# Fitting a minibinder to an archaeal tRNA methyltransferase

A tyrosine in a surface loop, offering an aromatic ring and a hydroxyl group, marks this site on the target, archaeal tRNA (cytidine(56)-2'-O)-methyltransferase. Every structure and effect described here comes from computed predictions, not measurements.

Target sequence: MITVLRLGHRPARDKRVTTHVALAARVFGADAVLVSTRDPALERTVRSVVRRFGGSFRIETGVPWRQTLREWHGPKVHLTMYGLPIDDLLSRIPRDDLLIVIGAEKVPRDVYDLVDFNVAVGNEPHSEVAALAVFLDRLMGGRSLRSESTARIRIRPNPRGKSVEGSGH

Starting binder sequence: MTDEQVIELMRQAAARLLSGEITREEHEAVHLSFVRNNPLSNKASKEVLSIFAEAEEKAEEMAQ

In silico complex, binder last:
Amino acid sequence: MITVLRLGHRPARDKRVTTHVALAARVFGADAVLVSTRDPALERTVRSVVRRFGGSFRIETGVPWRQTLREWHGPKVHLTMYGLPIDDLLSRIPRDDLLIVIGAEKVPRDVYDLVDFNVAVGNEPHSEVAALAVFLDRLMGGRSLRSESTARIRIRPNPRGKSVEGSGH
Amino acid sequence: MTDEQVIELMRQAAARLLSGEITREEHEAVHLSFVRNNPLSNKASKEVLSIFAEAEEKAEEMAQ
Repeated sequence: MITVLRLGHRPARDKRVTTHVALAARVFGADAVLVSTRDPALERTVRSVVRRFGGSFRIETGVPWRQTLREWHGPKVHLTMYGLPIDDLLSRIPRDDLLIVIGAEKVPRDVYDLVDFNVAVGNEPHSEVAALAVFLDRLMGGRSLRSESTARIRIRPNPRGKSVEGSGH
Repeated sequence: MTDEQVIELMRQAAARLLSGEITREEHEAVHLSFVRNNPLSNKASKEVLSIFAEAEEKAEEMAQ
């Protein structure tokens, strides 16, 4: 089981970015996203995508992040540009019940100590969504993108446009 | 460099930040270079991050 913990979400300013975090987490094979800030509108948006495209991906907002980190029994990874390069660390990260922590612009200092690994997907500024997507893809060996979906709506590959299949309910 | 050498260099960089010898941007760049170019153990990486984050927090407090 792979869970993402999003810290520092600001409902008025970060809804789009955190939505993309959730959607990337789902597509790349995570099972859930936890958001430290309560945001019912975000929950509804993500749950709507899950209903339409299928699967069992879960979202919870307003979770107590420090308690979550302390009580998590599996391995904990923090994605941060200040960490060790992904290529140096990936093989050492256990996969069972993995928690992946991503922050917004500033994270509390104690996050670095509370996690088991601090991993950089590049040691330069860029998007948290990109870091998550690359990390998950590397973790899964690209297998999550080749999985068949049981979704009610599927996107059919089309080099010249969009093609959608399914019931559309 | 060894884990111990990188840790010591990060302590020196933190001291330079807090004395005003380097900027926060320079302190950040030094940190990123060290973690990119040295195969630190996980334990050493956490120590280096702790040193970095504490210095950044103190520097921000001093600027207020």

The binder has 64 residues, so all higher numbers belong to the target. Binder helix 2 lies against that tyrosine, Tyr82, and nearby Asn123. Helix 3 runs from Leu84 and Phe117 to a target helix bearing Arg109 and Tyr112. Each variant is made from, and compared with, the best design so far.

## Variant 1

What happens with serine in place of Val35 and aspartate in place of Ser41?

Result: Predicted binding is reduced. Val35 in helix 2 and Ser41 in the following loop both graze target Leu84. The variant cannot be placed reliably, but added polarity may suit that greasy neighbour poorly.

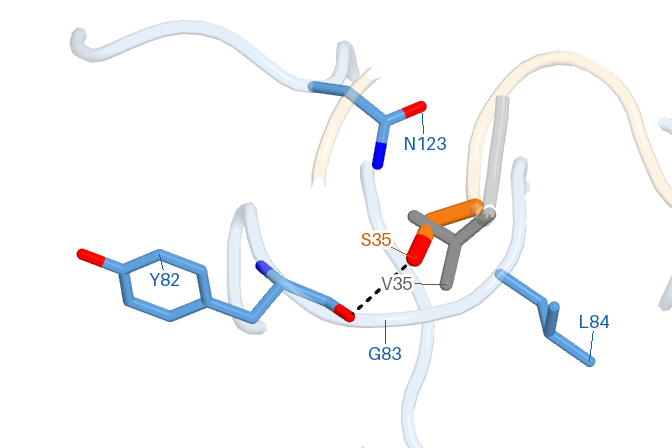
Serine in place of Val35 near Tyr82 and Leu84, with the old side chain gray, the new one orange and target residues blue. These views use one predicted model apiece and draw its polar contacts as dashes; only those that persist from model to model count as bonds in the text.

## Variant 2

How does the binder fare with glutamine in place of Arg36 and proline in place of Leu49?

Result: The pair is predicted to be harmful, leaving the pose uncertain. Arg36 originally hydrogen-bonds to the Asn123 backbone, while Leu49 nestles against Tyr82, Tyr112 and Asn118. Proline may also distort helix 3.

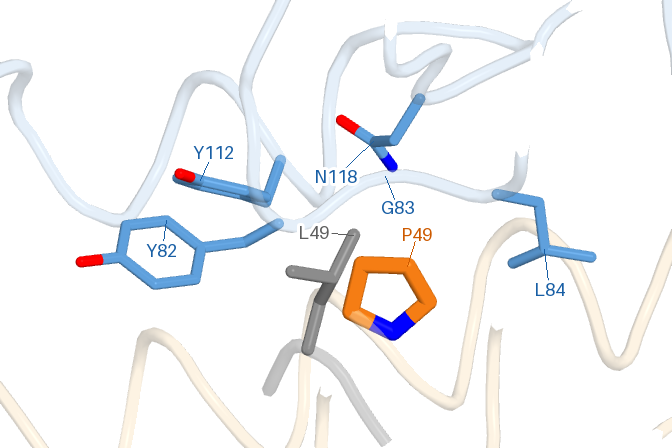
Proline in place of Leu49, beside Tyr82, Tyr112 and Asn118.

## Variant 3

What about leucine in place of His31 and valine in place of Phe52?

Result: Predicted binding is reduced, and no dependable pose emerges. Both original rings rest on Tyr82, and His31 hydrogen-bonds to its backbone. The replacements offer neither a ring nor a polar group, which may explain the loss.

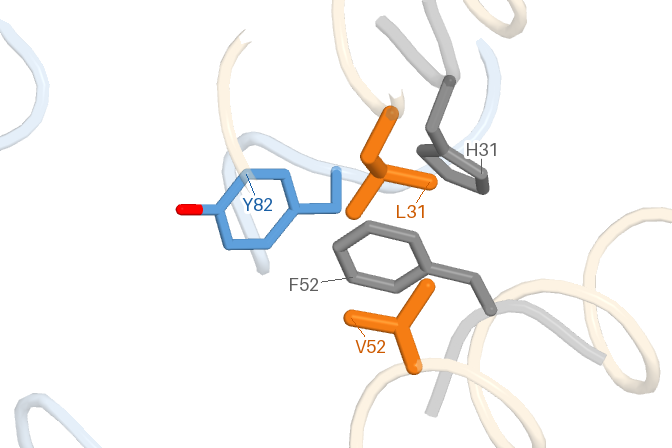
Leucine in place of His31 and valine in place of Phe52, around Tyr82.

## Variant 4

What follows from methionine in place of Arg36 and leucine in place of Phe52?

Result: Predicted binding is probably reduced. Met36 still meets Asn123, Leu52 still meets Tyr82, and binder Glu54 gains contact with Arg109. The hydrogen bond to Asn123 disappears, however, a possible cost.

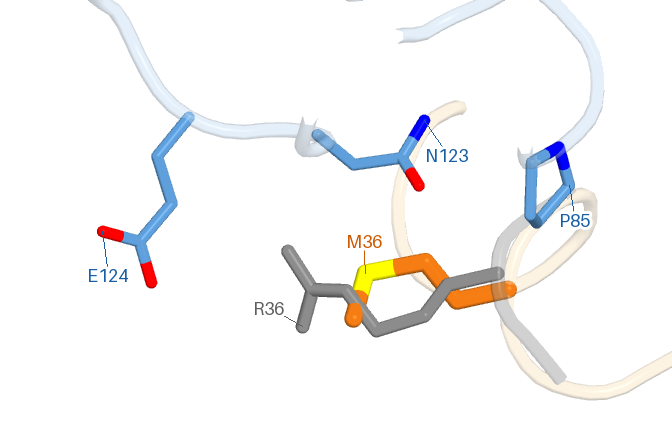
Methionine in place of Arg36, near Pro85, Asn123 and Glu124.

## Variant 5

How does helix 3 take aspartate in place of Ser50 and leucine in place of Ala53?

Result: These mutations are predicted to be harmful. Ser50 originally skims Asp113, and Ala53 touches Arg109 and Tyr112. The new arrangement is uncertain, but Asp50 could repel the similarly charged Asp113.

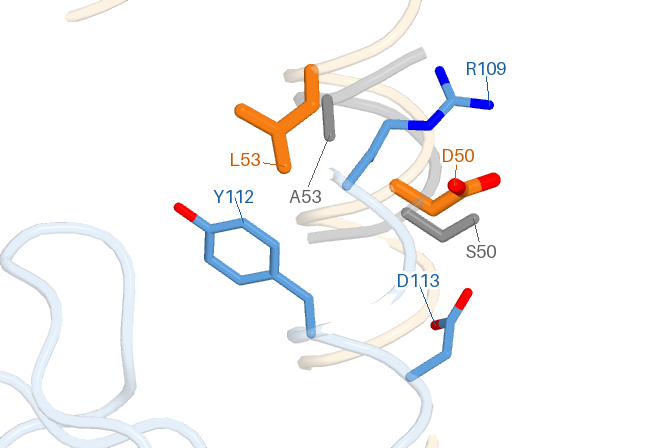
Aspartate in place of Ser50 and leucine in place of Ala53, by Arg109, Tyr112 and Asp113.

## Variant 6

What comes of isoleucine in place of Leu32 and tyrosine in place of Glu54?

Result: Predicted binding is greatly reduced, with no trustworthy pose. Leu32 fits against Met81, Tyr82 and Asn123, whereas Glu54 hardly reaches Arg109. Isoleucine branches nearer the backbone and may spoil that fit, though tyrosine could contribute.

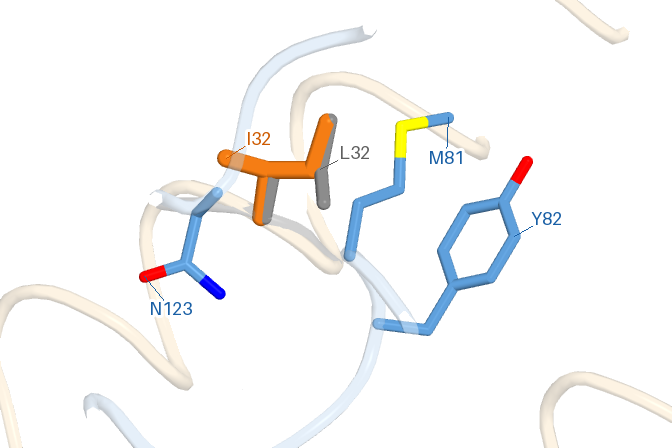
Isoleucine in place of Leu32, overlaid on the earlier pose beside Met81, Tyr82 and Asn123.

## Variant 7

What if helix 2 carries isoleucine in place of His31 and valine in place of Arg36?

Result: This is predicted to be very harmful, and the binder's position becomes unclear. Neither new side chain can supply the original hydrogen bonds to the Tyr82 and Asn123 backbones, a plausible cause.

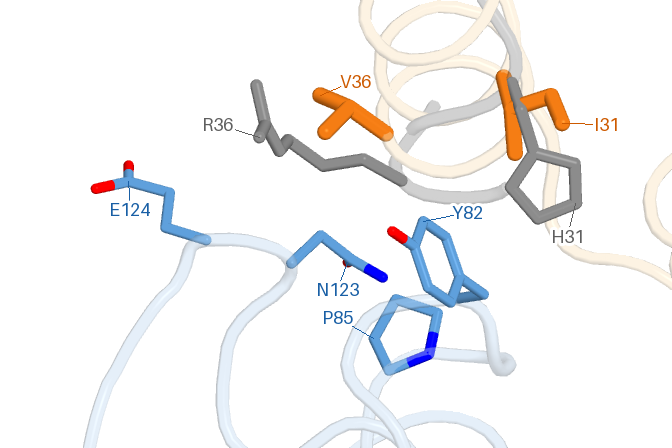
Isoleucine in place of His31 and valine in place of Arg36, overlaid on the earlier pose near Tyr82 and Asn123.

## Variant 8

What is the effect of glutamine in place of both Arg36 and Glu57?

Result: Predicted binding is sharply reduced, without a reliable pose. Glu57 in helix 3 forms a salt bridge with Arg109 that neutral glutamine cannot reproduce. Losing Arg36's hold on Asn123 may matter too.

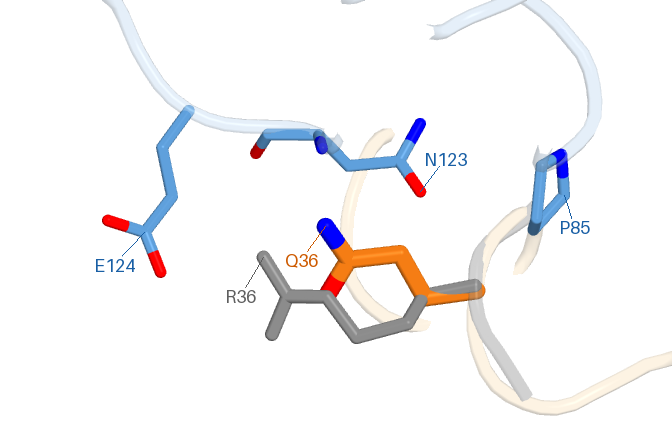
Glutamine in place of Arg36, overlaid on the earlier pose near Pro85 and Asn123.

## Variant 9

What happens with lysine in place of Pro39 and leucine in place of Ala53?

Result: Predicted binding is improved, and both mutations carry forward. In the loop, Pro39 has no steady partner, while Lys39 just reaches the oppositely charged Asp88. Leu53 keeps alanine's partners, Arg109 and Tyr112, and may cover them more fully. Neither mutation is tested alone, but Asp50 now looks the likelier problem in variant 5.

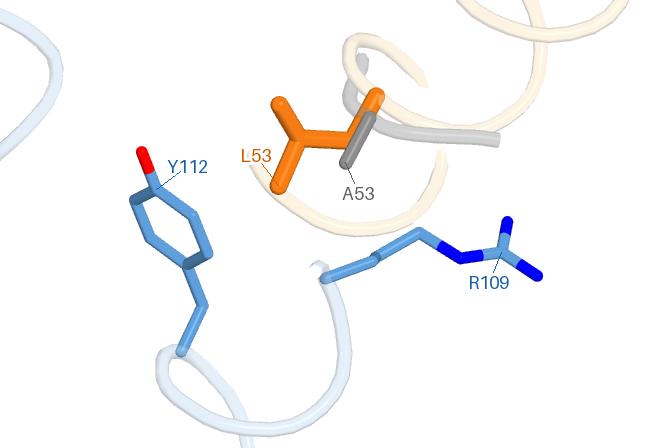
Leucine in place of Ala53, against Arg109 and Tyr112.

## Variant 10

What about glycine in place of Ser45 and lysine in place of Glu54?

Result: The pair is predicted to be helpful, and both join the best design so far. Gly45 gives up most of serine's contact with Leu84, while binder Val35 settles onto Leu84 and Asn42 onto Leu89. Removing a side chain may allow a closer approach. Lys54 puts a positive charge near positive Arg109, which does not explain a gain.

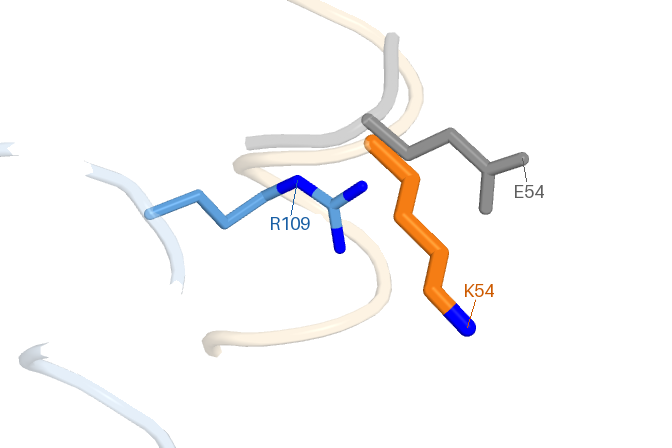
Lysine in place of Glu54, near Arg109.

## Variant 11

How does the binder fare with leucine in place of both Glu28 and His31?

Result: Predicted binding is greatly reduced, and the pose is unresolved. Both original residues touch and hydrogen-bond to Tyr82, suggesting that nonpolar contact alone is insufficient here.

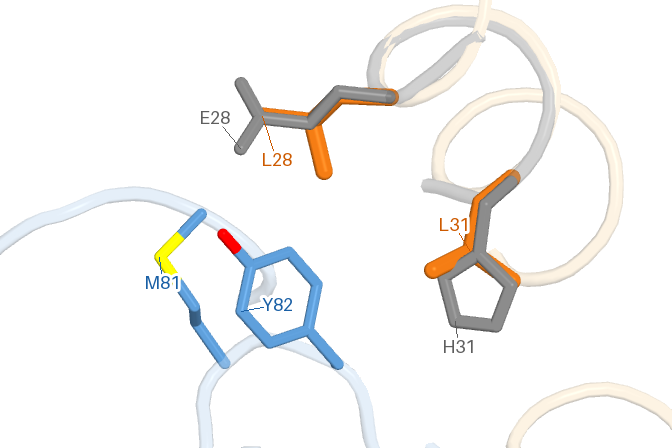
Leucine in place of Glu28 and His31, overlaid on the earlier pose beside Met81 and Tyr82.

## Variant 12

What follows from tyrosine in place of His31 and arginine in place of Asn42?

Result: The combination is predicted to be very harmful. Tyr31 preserves histidine's interactions with Tyr82. Arg42, early in helix 3, keeps Phe117 but loses Leu89 and the hydrogen bond to the Asp116 backbone. Elsewhere, Leu32 parts from Asn123, Leu49 from Tyr82, and Lys46 loses its bond to the Asp113 backbone. The bulky arginine seems the likelier cause.

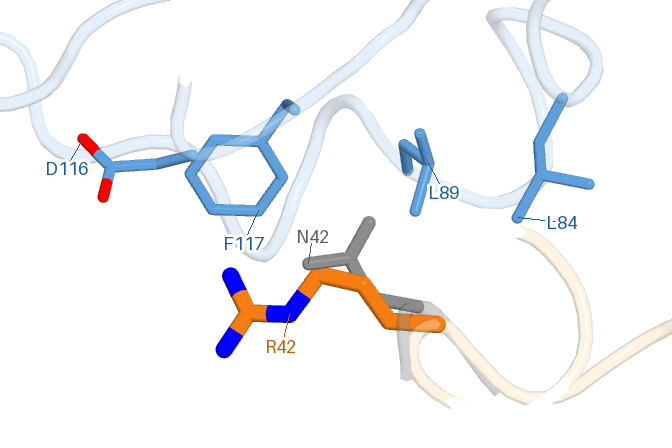
Arginine in place of Asn42, among Leu84, Leu89, Asp116 and Phe117.

## Variant 13

What comes of threonine in place of Arg36 and tyrosine in place of Leu40?

Result: Predicted binding is strongly reduced, with no convincing placement. Arg36 by now only brushes Pro85 and Asn123, while Leu40 in the loop leans on Leu84. Tyrosine may crowd that spot, and threonine may weaken helix 2.

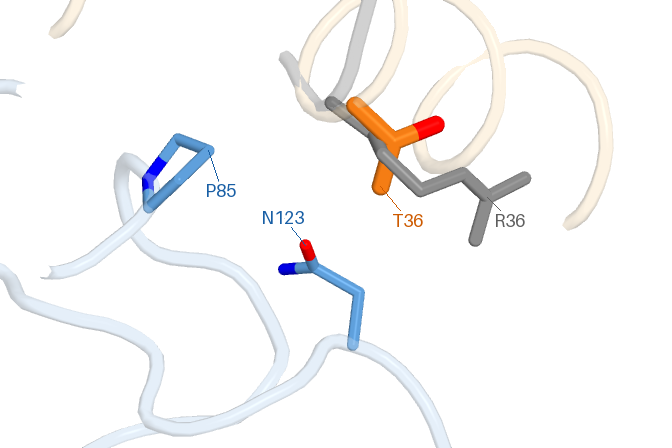
Threonine in place of Arg36, near Pro85 and Asn123.

## Variant 14

What if helix 3 carries phenylalanine in place of Gly45 and leucine in place of Phe52?

Result: This is predicted to be highly harmful, leaving the pose in doubt. Gly45 faces Leu84, where a large ring may find no room. Leu52 also removes an aromatic partner of Tyr82.

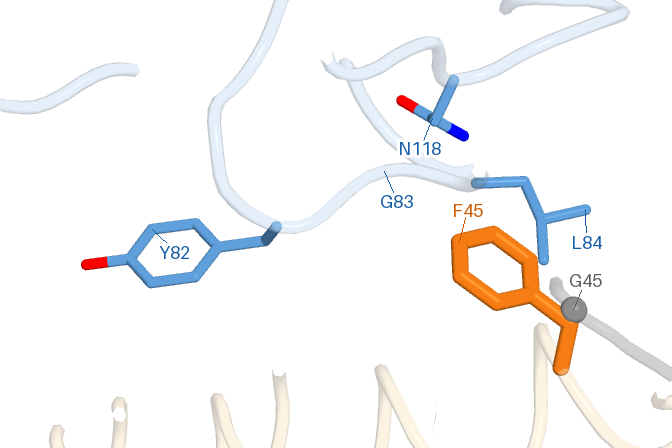
Phenylalanine in place of Gly45, by Tyr82, Leu84 and Asn118.

## Variant 15

What is the effect of asparagine in place of Arg36 and glutamate in place of Leu53?

Result: Predicted binding is greatly reduced, and no clear pose remains. Although glutamate could pair with Arg109, it sacrifices leucine's nonpolar contact with that residue and Tyr112. The mutation at lightly engaged Arg36 may share responsibility.

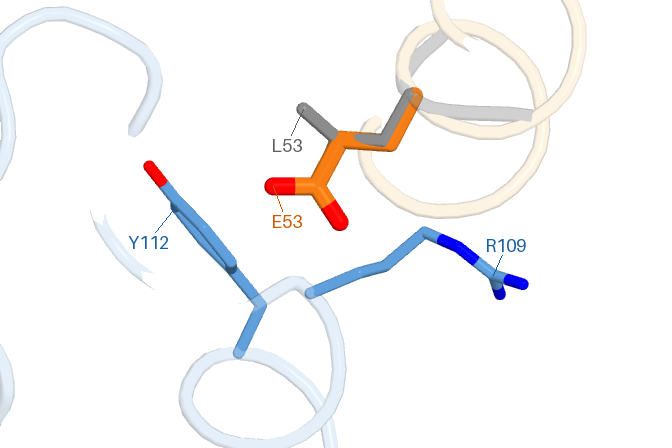
Glutamate in place of Leu53, overlaid on the earlier pose beside Arg109 and Tyr112.

## Variant 16

What about leucine in place of Phe34 and threonine in place of Ser41?

Result: The pair is predicted to be harmless, but brings no clear gain and is not kept. Position 34 makes no lasting target contact either way, and Thr41 still grazes Leu84 while leaving Arg92. Leu49 loses Tyr82 here too, so that loss alone probably does not explain variant 12.

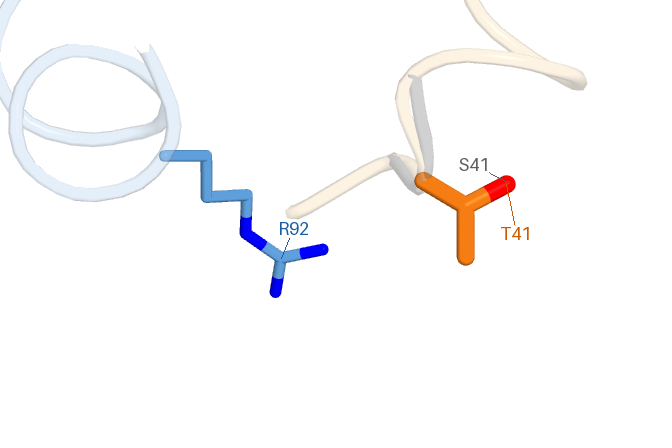
Threonine in place of Ser41, with Arg92.

## Variant 17

What happens with serine in place of Leu32 and aspartate in place of Glu57?

Result: Predicted binding is sharply reduced. Asp57 retains the salt bridge to Arg109, but Ser32 loses Met81 and Tyr82 and scarcely reaches Asn123. Arg36 gains contact with Asn123, while Lys46 loses its bond to Asp113. The missing leucine bulk is the likeliest explanation.

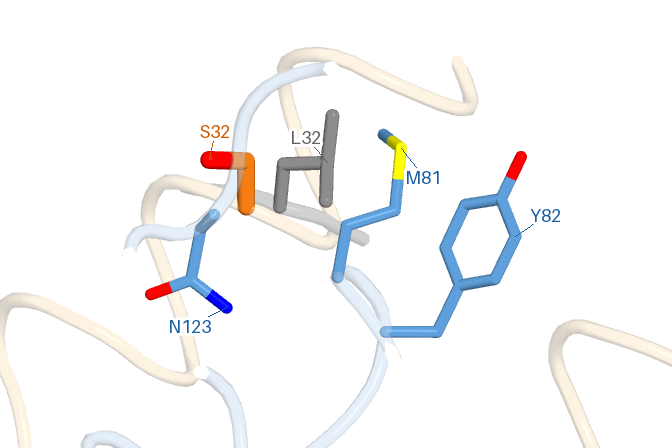
Serine in place of Leu32, beside Met81, Tyr82 and Asn123.

## What this target wants

The best design overall is variant 10, carrying Lys39, Gly45, Leu53 and Lys54. Its predicted binding is greatly improved over the start, and its interface is modelled with confidence.

Final sequence: MTDEQVIELMRQAAARLLSGEITREEHEAVHLSFVRNNKLSNKAGKEVLSIFLKAEEKAEEMAQ

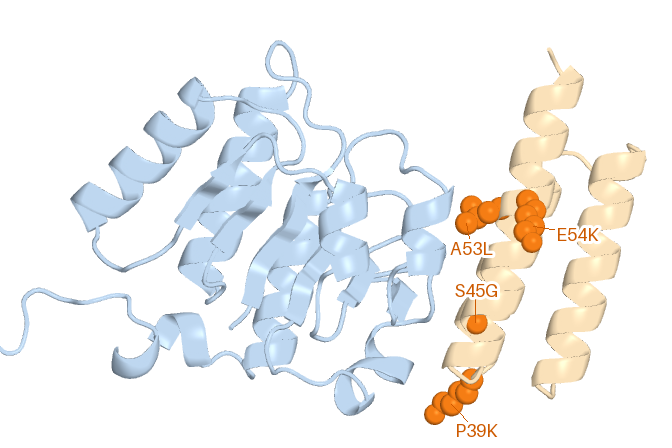
The final complex, with the target pale blue, the binder pale orange and side chains that differ from the start as orange spheres.

The predictions favor surrounding target Tyr82 with hydrogen-bonding side chains at binder positions 28 and 31, leucines at 32 and 49, and probably an aromatic ring at 52. Near target Leu84, they favor moderate nonpolar residues at 35 and 40 and minimal bulk at 45. Binder Asn42 and Lys46 bond to the target backbone, while a nonpolar residue at 53 and an acid at 57 engage Arg109.

Because mutations come in pairs, these individual preferences are inferences. The predictions argue against removing polar partners of Tyr82, shrinking Leu32, crowding positions 40, 42 or 45, putting proline in helix 3, and placing acids at 50 or 53.